Q: What is the target, and what do we start from?

A: The target is a DUF2147 domain-containing protein from Flavobacteriaceae, possibly a single domain of it, and the binder is a nanobody. All structures and binding effects here are computed predictions, not laboratory measurements.

Q: Here is the target sequence: MKYISLLVLFFMSGLSYGQGIIGQWETYDDETNQKKALIEIYQTNDSFYAKIVESYVKGTSGICEKCEGAKKDQPIAGLVIIEDLKEDDDEFNGGTILDPENGKTYKCYLQLLETNKLKVRGYLGFSLLGRTQYWRRKE

And here is the starting nanobody: EVQLVESGGGLVQAGGSLRLSCVASGITNFRGIKAWYRQPPGNERDWVATIRKDGTGYADSVKGRFTVSRDNAKNTLYLQMNSLEPEDTATYYCWDENRDIWGQGTLVTVSS

In silico complex, binder last:
Amino acid sequence: MKYISLLVLFFMSGLSYGQGIIGQWETYDDETNQKKALIEIYQTNDSFYAKIVESYVKGTSGICEKCEGAKKDQPIAGLVIIEDLKEDDDEFNGGTILDPENGKTYKCYLQLLETNKLKVRGYLGFSLLGRTQYWRRKE
Amino acid sequence: EVQLVESGGGLVQAGGSLRLSCVASGITNFRGIKAWYRQPPGNERDWVATIRKDGTGYADSVKGRFTVSRDNAKNTLYLQMNSLEPEDTATYYCWDENRDIWGQGTLVTVSS
């Protein structure tokens, strides 16, 4: 038997390894608050990365025209935009974020504010010029 | 609740020095990005200095005269201000960028 075993499996699968920042997140335009993209955050070894799964921004070429190097003219869908974050206490830092609209790379940290709310901070230099976004977990 | 309290401001003659402190309470660690800003009378708040895990940085107007540091065991951010000029007159604010919390400020007045 039985129902207890089934309940335990269901409850444990809800708890096991889907936590933290890993998973799919929806981003929003700072001005219009419209959904801009679906992002997947994933881990390779002890580093965290993010790629664009799907972009909802209309009227674009669908490629990163302003990116440099290996990312120039690559499709926006599948583009890795966050690289090399490490977990560091209550944040994920030490990495970078690419803005595909301008092709620039910024220093980046992430902070999970709530289970389904992620602070994403991109900044330049020590003057901390940059922007903050809040992503929402899909589902 | 997390609070930041600045202290150490006051009246000082040009060429003098002051050390500002910003003590954080209600936290378990004093990590992440911390910064000093200042607001001269009748003006906007300007960036002064930042401390991060990977180093420090300064506005051009204060480079070589001001030093930012911190003591994580005391949850305290410091700003050592040397060779003060009348143009340094302002209310100085500490910012916990990581938590997006500001202190209430401490007034520095530099007289000639």

Where do they meet?

A: Numbering runs sequentially along each chain, not by an antibody scheme. The target's site spans strands and loops, with an acidic stretch from D88 to E91, basic K107, K119 and R121, and aromatic or hydrophobic Y109, Y123, F126 and L128. Every mutation is made in the best nanobody so far, the incumbent.

Q: What happens to binding with R31->K?

A: It is predicted to improve. In CDR1, arginine forms a salt bridge with target D88 and rests against D89. Lysine stays against D89 and moves the salt bridge there, so a smaller positive group may suit this acidic stretch. This design becomes the incumbent.

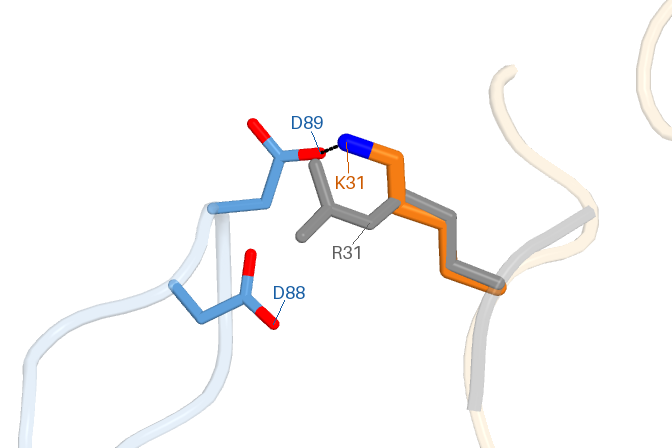
R31->K beside target D88 and D89, with the old side chain gray, the new one orange and target residues blue. In every panel, a dashed line is a polar contact in that particular model; the discussion ignores those that don't recur across predictions.

Q: I need a binder at least as good as the incumbent. Does E97->V clear that bar?

A: No, it is predicted to fall far short. In CDR3, glutamate forms a salt bridge with target R121, hydrogen-bonds to Y109 and touches Y109 and L128. Valine cannot make those polar bonds, which may be why no reliable complex emerges.

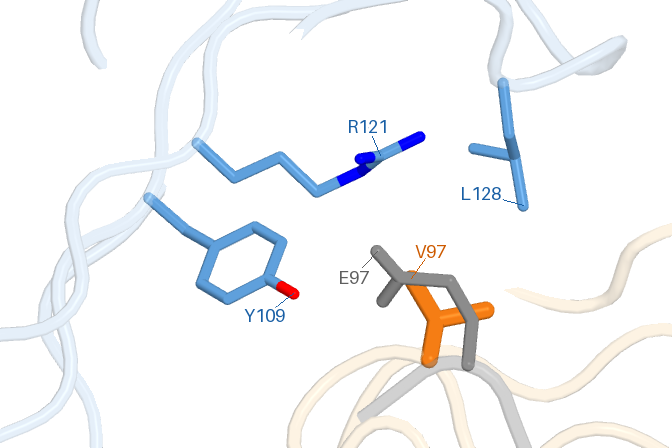
E97->V near target Y109, R121 and L128.

Q: Does G32->D leave the target bound more firmly?

A: No, less firmly in the model. This CDR1 glycine grazes target E91, while aspartate finds no lasting partner. The nanobody shifts: its I33 leaves target Y109 and Y123, while its R52 reaches target E91 and Y109. Added bulk or charge may unsettle the loop. Glycine stays.

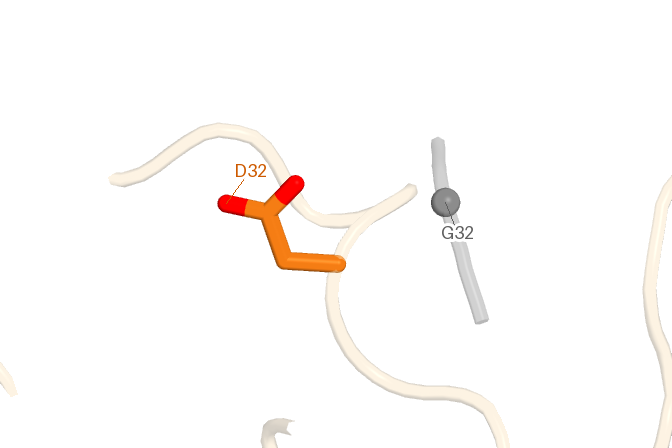
G32->D, with the old binder laid onto the new pose.

Q: Is R52->T with N98->R a favourable change?

A: Yes, the prediction is favourable. In CDR2, R52 sits near the like charge of target K107. Threonine removes that pairing and keeps touching target F126, though it gives up Y123 and a backbone hydrogen bond to G125. In CDR3, R98 replaces a hydrogen bond to target E91 with salt bridges to D90 and E91, and leans on Y109. Better charge matching is plausible, but neither mutation can take sole credit. Both carry forward.

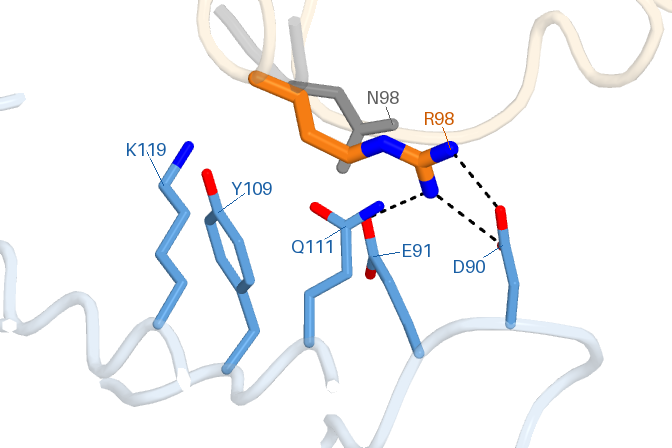
N98->R among target D90, E91, Y109 and K119.

Q: Is complex formation favoured or disfavoured by T56->S?

A: Neither; it is predicted to be about the same. Both side chains at this CDR2 position only brush target F126, although binder W47 loses contact with target S127. The incumbent stands.

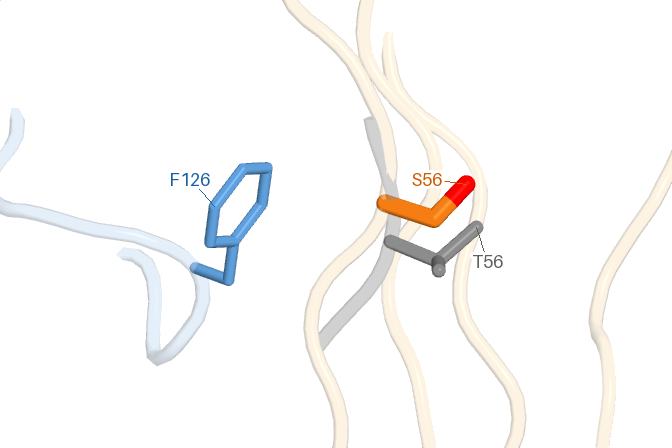
T56->S beside target F126.

Q: What happens if we go with I33->W and R98->D?

A: Predicted binding gets far weaker, with no dependable placement of the nanobody. Its I33, in CDR1, nestles against target Y109, Y123 and L128, where tryptophan may be too large. Aspartate at 98 would face the target acids that arginine pairs with. Either could be responsible, and neither is kept.

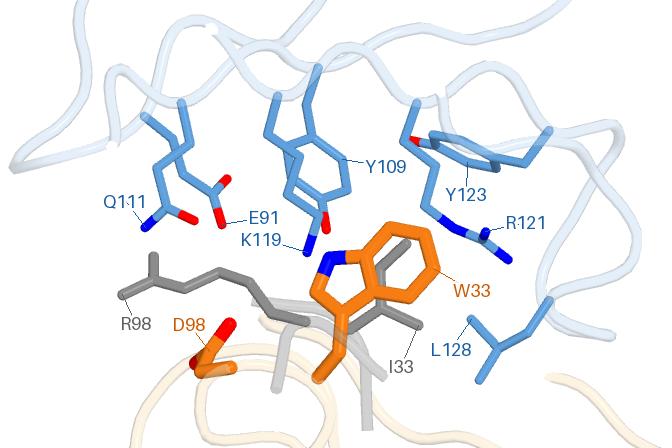
I33->W and R98->D near target E91, Y109, Y123 and L128.

Q: Does a design with N29->Y, K31->E and E97->Y at least match the incumbent?

A: No, it falls far below in the prediction, and its pose is uncertain. In the incumbent, CDR1's N29 hydrogen-bonds to target D90, K31 pairs with target D88 and D89, and E97 with target R121. Reversing a charge and adding bulky rings could disrupt all of these, so the blame cannot be apportioned.

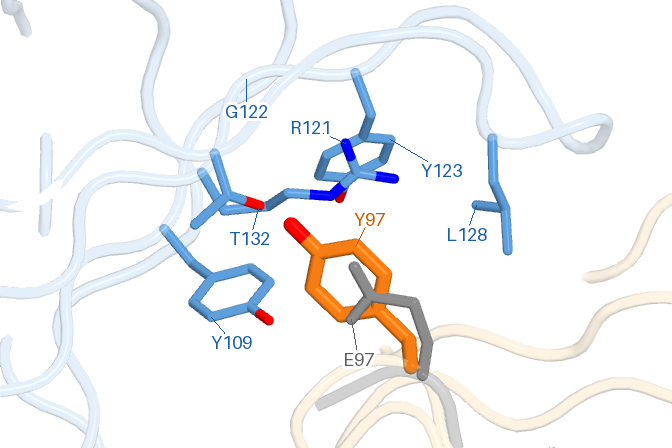
E97->Y laid onto the earlier design's pose, near target Y109, R121, Y123 and L128.

Q: Is the target held more firmly with G32->V?

A: No, the modelled hold is weaker. Valine makes no stable contact where glycine skims target E91. Binder I33 loses target Y109, and binder R98 loses its salt bridge to target D90. Since aspartate also does worse, the loop may need glycine's small size or backbone freedom.

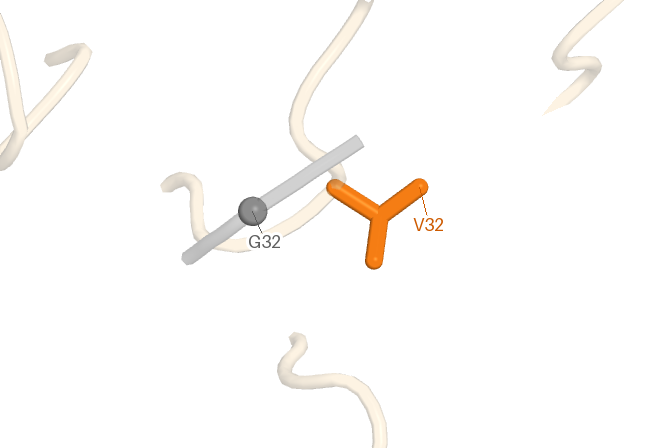
G32->V, with the old binder superimposed on the new pose.

Q: Are T50->V and K53->D favourable together?

A: No, they are predicted to be strongly unfavourable, leaving no convincing pose. In CDR2, T50 hydrogen-bonds to the backbone of target F126, while K53 pairs with target D88 and hydrogen-bonds to N93. Valine lacks the hydroxyl and aspartate could repel D88; either or both may matter.

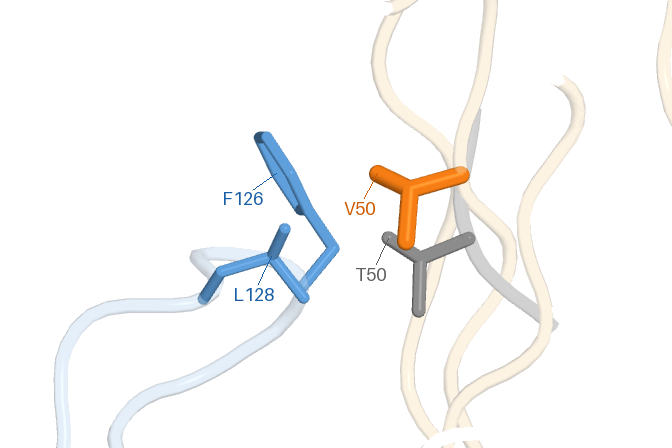
T50->V beside target F126 and L128.

Q: Does R98->L favour or disfavour the complex?

A: It strongly disfavours it in the model. Leucine keeps the contact with target Y109 and the backbone hydrogen bond to K119, and touches Q111, but the salt bridges to D90 and E91 vanish. Binder I33 also slips off target Y109. Hydrophobic contact seems a poor substitute for a polar partner to those acids, so arginine stays.

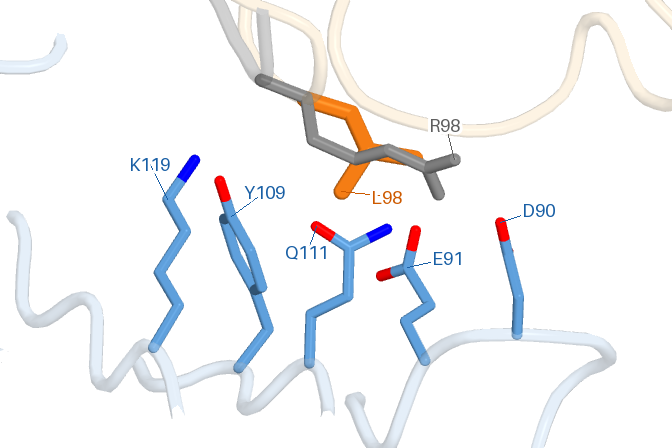
R98->L among target D90, E91, Y109, Q111 and K119.

Q: What does T50->S do to binding?

A: Predicted binding improves. Serine, like threonine, hydrogen-bonds to the backbone of target F126 and touches F126 and L128. Binder W47, in the framework, regains a hydrogen bond to that backbone, while binder K53 trades its hydrogen bond to target N93 for simple contact. Dropping a methyl may let the target loop settle better. This is the new incumbent.

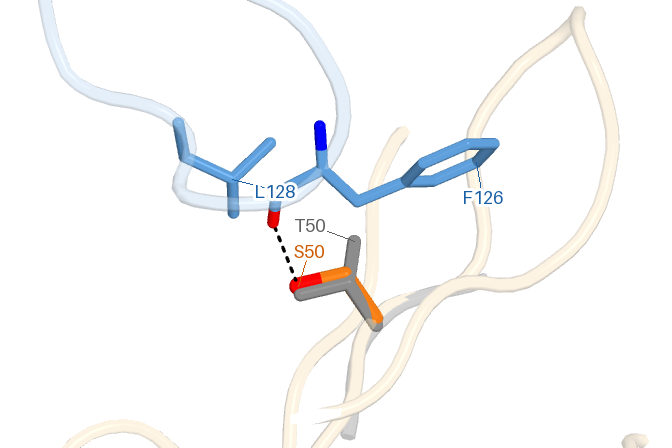
T50->S beside target F126 and L128.

Q: Does combining I33->W, S50->I and E97->D meet the incumbent's standard?

A: No, it is predicted to miss by a wide margin, with no trustworthy complex. Tryptophan may crowd target Y109, Y123 and L128, isoleucine has no hydroxyl for the F126 backbone, and aspartate may be too short to engage R121 and Y109. This design cannot separate those possibilities.

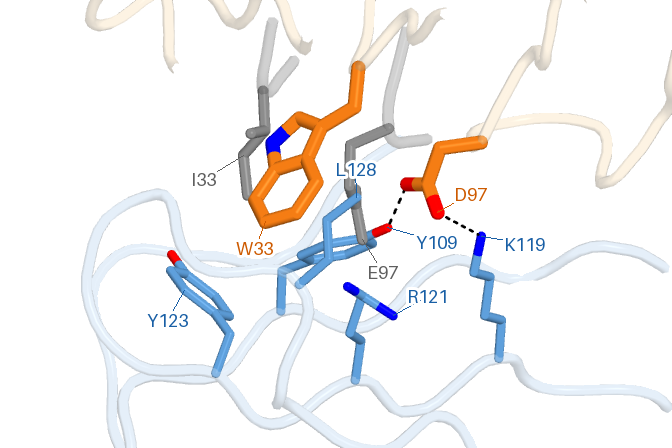
I33->W and E97->D near target Y109, R121, Y123 and L128.

Q: On this incumbent, does T56->S give a firmer hold?

A: No, the expected hold is about equally firm. Again, either residue makes only glancing contact with target F126, so the methyl seems to matter little. The incumbent is unchanged.

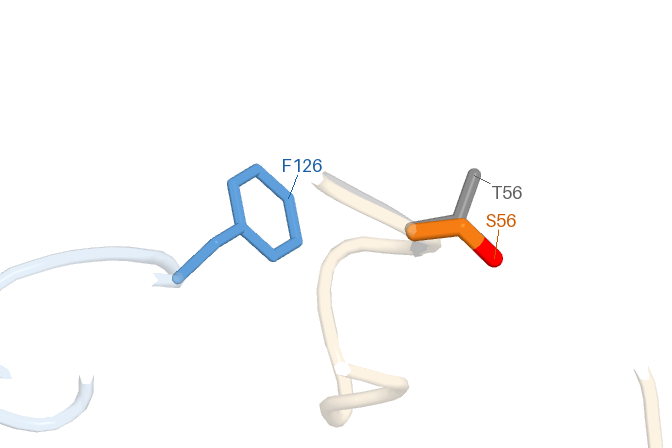
T56->S next to target F126.

Q: Is the combination of K53->T, T56->S and W95->L favourable?

A: Yes, it is computed to be favourable. Threonine at 53 gives up the salt bridge to target D88 but still touches N93. Serine at 56 still skims target F126, and leucine at 95, in CDR3, loses tryptophan's contact with target L128. Binder D54 gains contact with target F126, but the contacts do not readily explain the improvement. All three mutations carry forward.

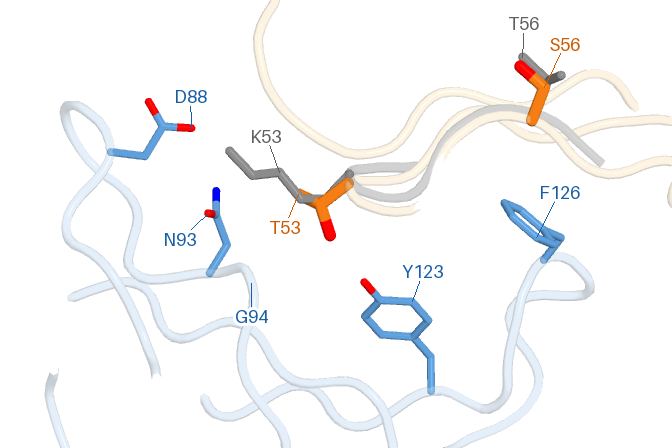
K53->T and T56->S near target D88, N93 and F126.

Q: With those in place, is complex formation favoured by E97->V?

A: It is heavily disfavoured in the prediction. Valine still lies against target Y109 but loses the hydrogen bond to it and the salt bridge to R121. Binder R98 also rearranges, leaving target Y109 and K119 and reaching D88. Position 97 appears to need those polar bonds, and glutamate stays.

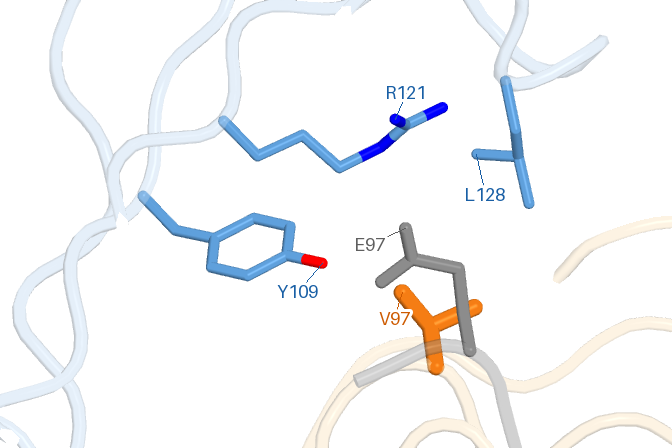
E97->V beside target Y109, R121 and L128.

Q: How does binding respond to G55->L with S56->M?

A: It is predicted to get much weaker. In CDR2, leucine presses against target F126, which glycine only grazes, while methionine stays as peripheral as serine. However, binder D54 loses its salt bridge to target K107, and binder T53 leaves target N93. The added bulk may displace the loop.

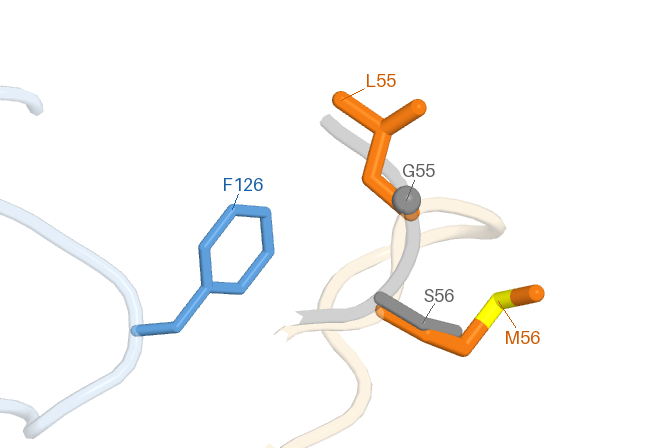
G55->L and S56->M beside target F126.

Q: Is a design with E97->G and R98->D at least as good as the incumbent?

A: No, it is predicted to be far worse, without a credible binding pose. Glycine removes the side chain that engages target Y109 and R121, and aspartate would bring negative charge toward target D90 and E91. Both plausibly undermine CDR3's hold.

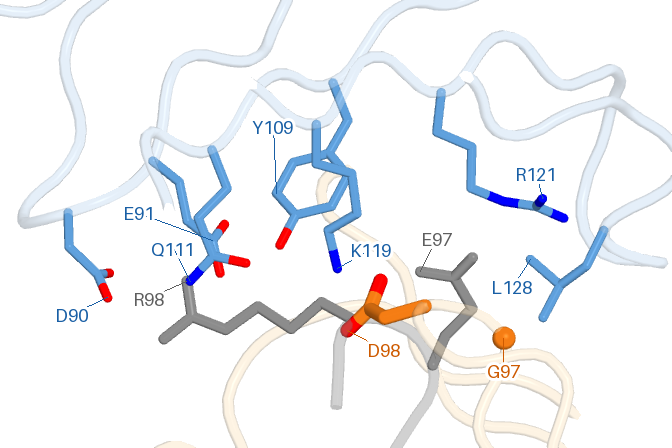
E97->G and R98->D near target D90, E91, Y109 and R121.

Q: Which design is best overall?

A: The one carrying R31->K, T50->S, R52->T, K53->T, T56->S, W95->L and N98->R, which is predicted to bind far better than the start.

Its sequence is: EVQLVESGGGLVQAGGSLRLSCVASGITNFKGIKAWYRQPPGNERDWVASITTDGSGYADSVKGRFTVSRDNAKNTLYLQMNSLEPEDTATYYCLDERRDIWGQGTLVTVSS

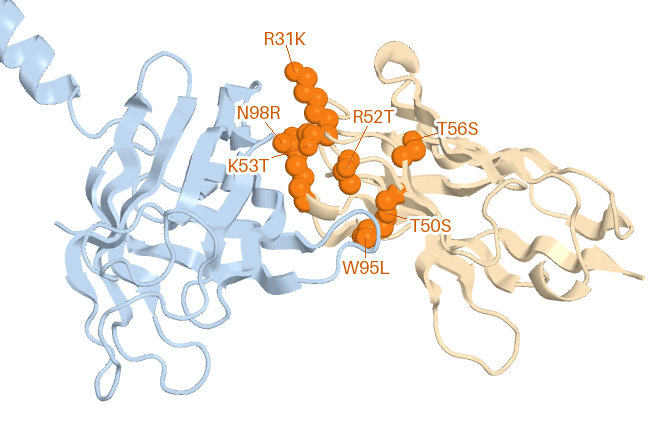
The final complex, with the target pale blue, the binder pale orange and side chains that differ from the start as orange spheres.

Q: What does this target want from a binder?

A: The predictions favour matched charges. Binder K31 and R98 bring positive side chains to the target's acidic stretch, while binder E97 and D54 bring negative ones to target R121 and K107. Glutamate at 97 also hydrogen-bonds to target Y109.

They also favour a moderately sized hydrophobic residue, binder I33, against target Y109, Y123 and L128. Around target F126, the preferred design has compact S50 and T52 alongside framework W47, with W47 and S50 hydrogen-bonding to the target's backbone.

In the binder, the predictions argue against replacing G32 or putting hydrophobic residues at 97 or 98. Acids at 31, 53 or 98, extra bulk at 33, 55 or 56, and loss of the hydroxyl at 50 also look risky, though that evidence comes only from combined mutations.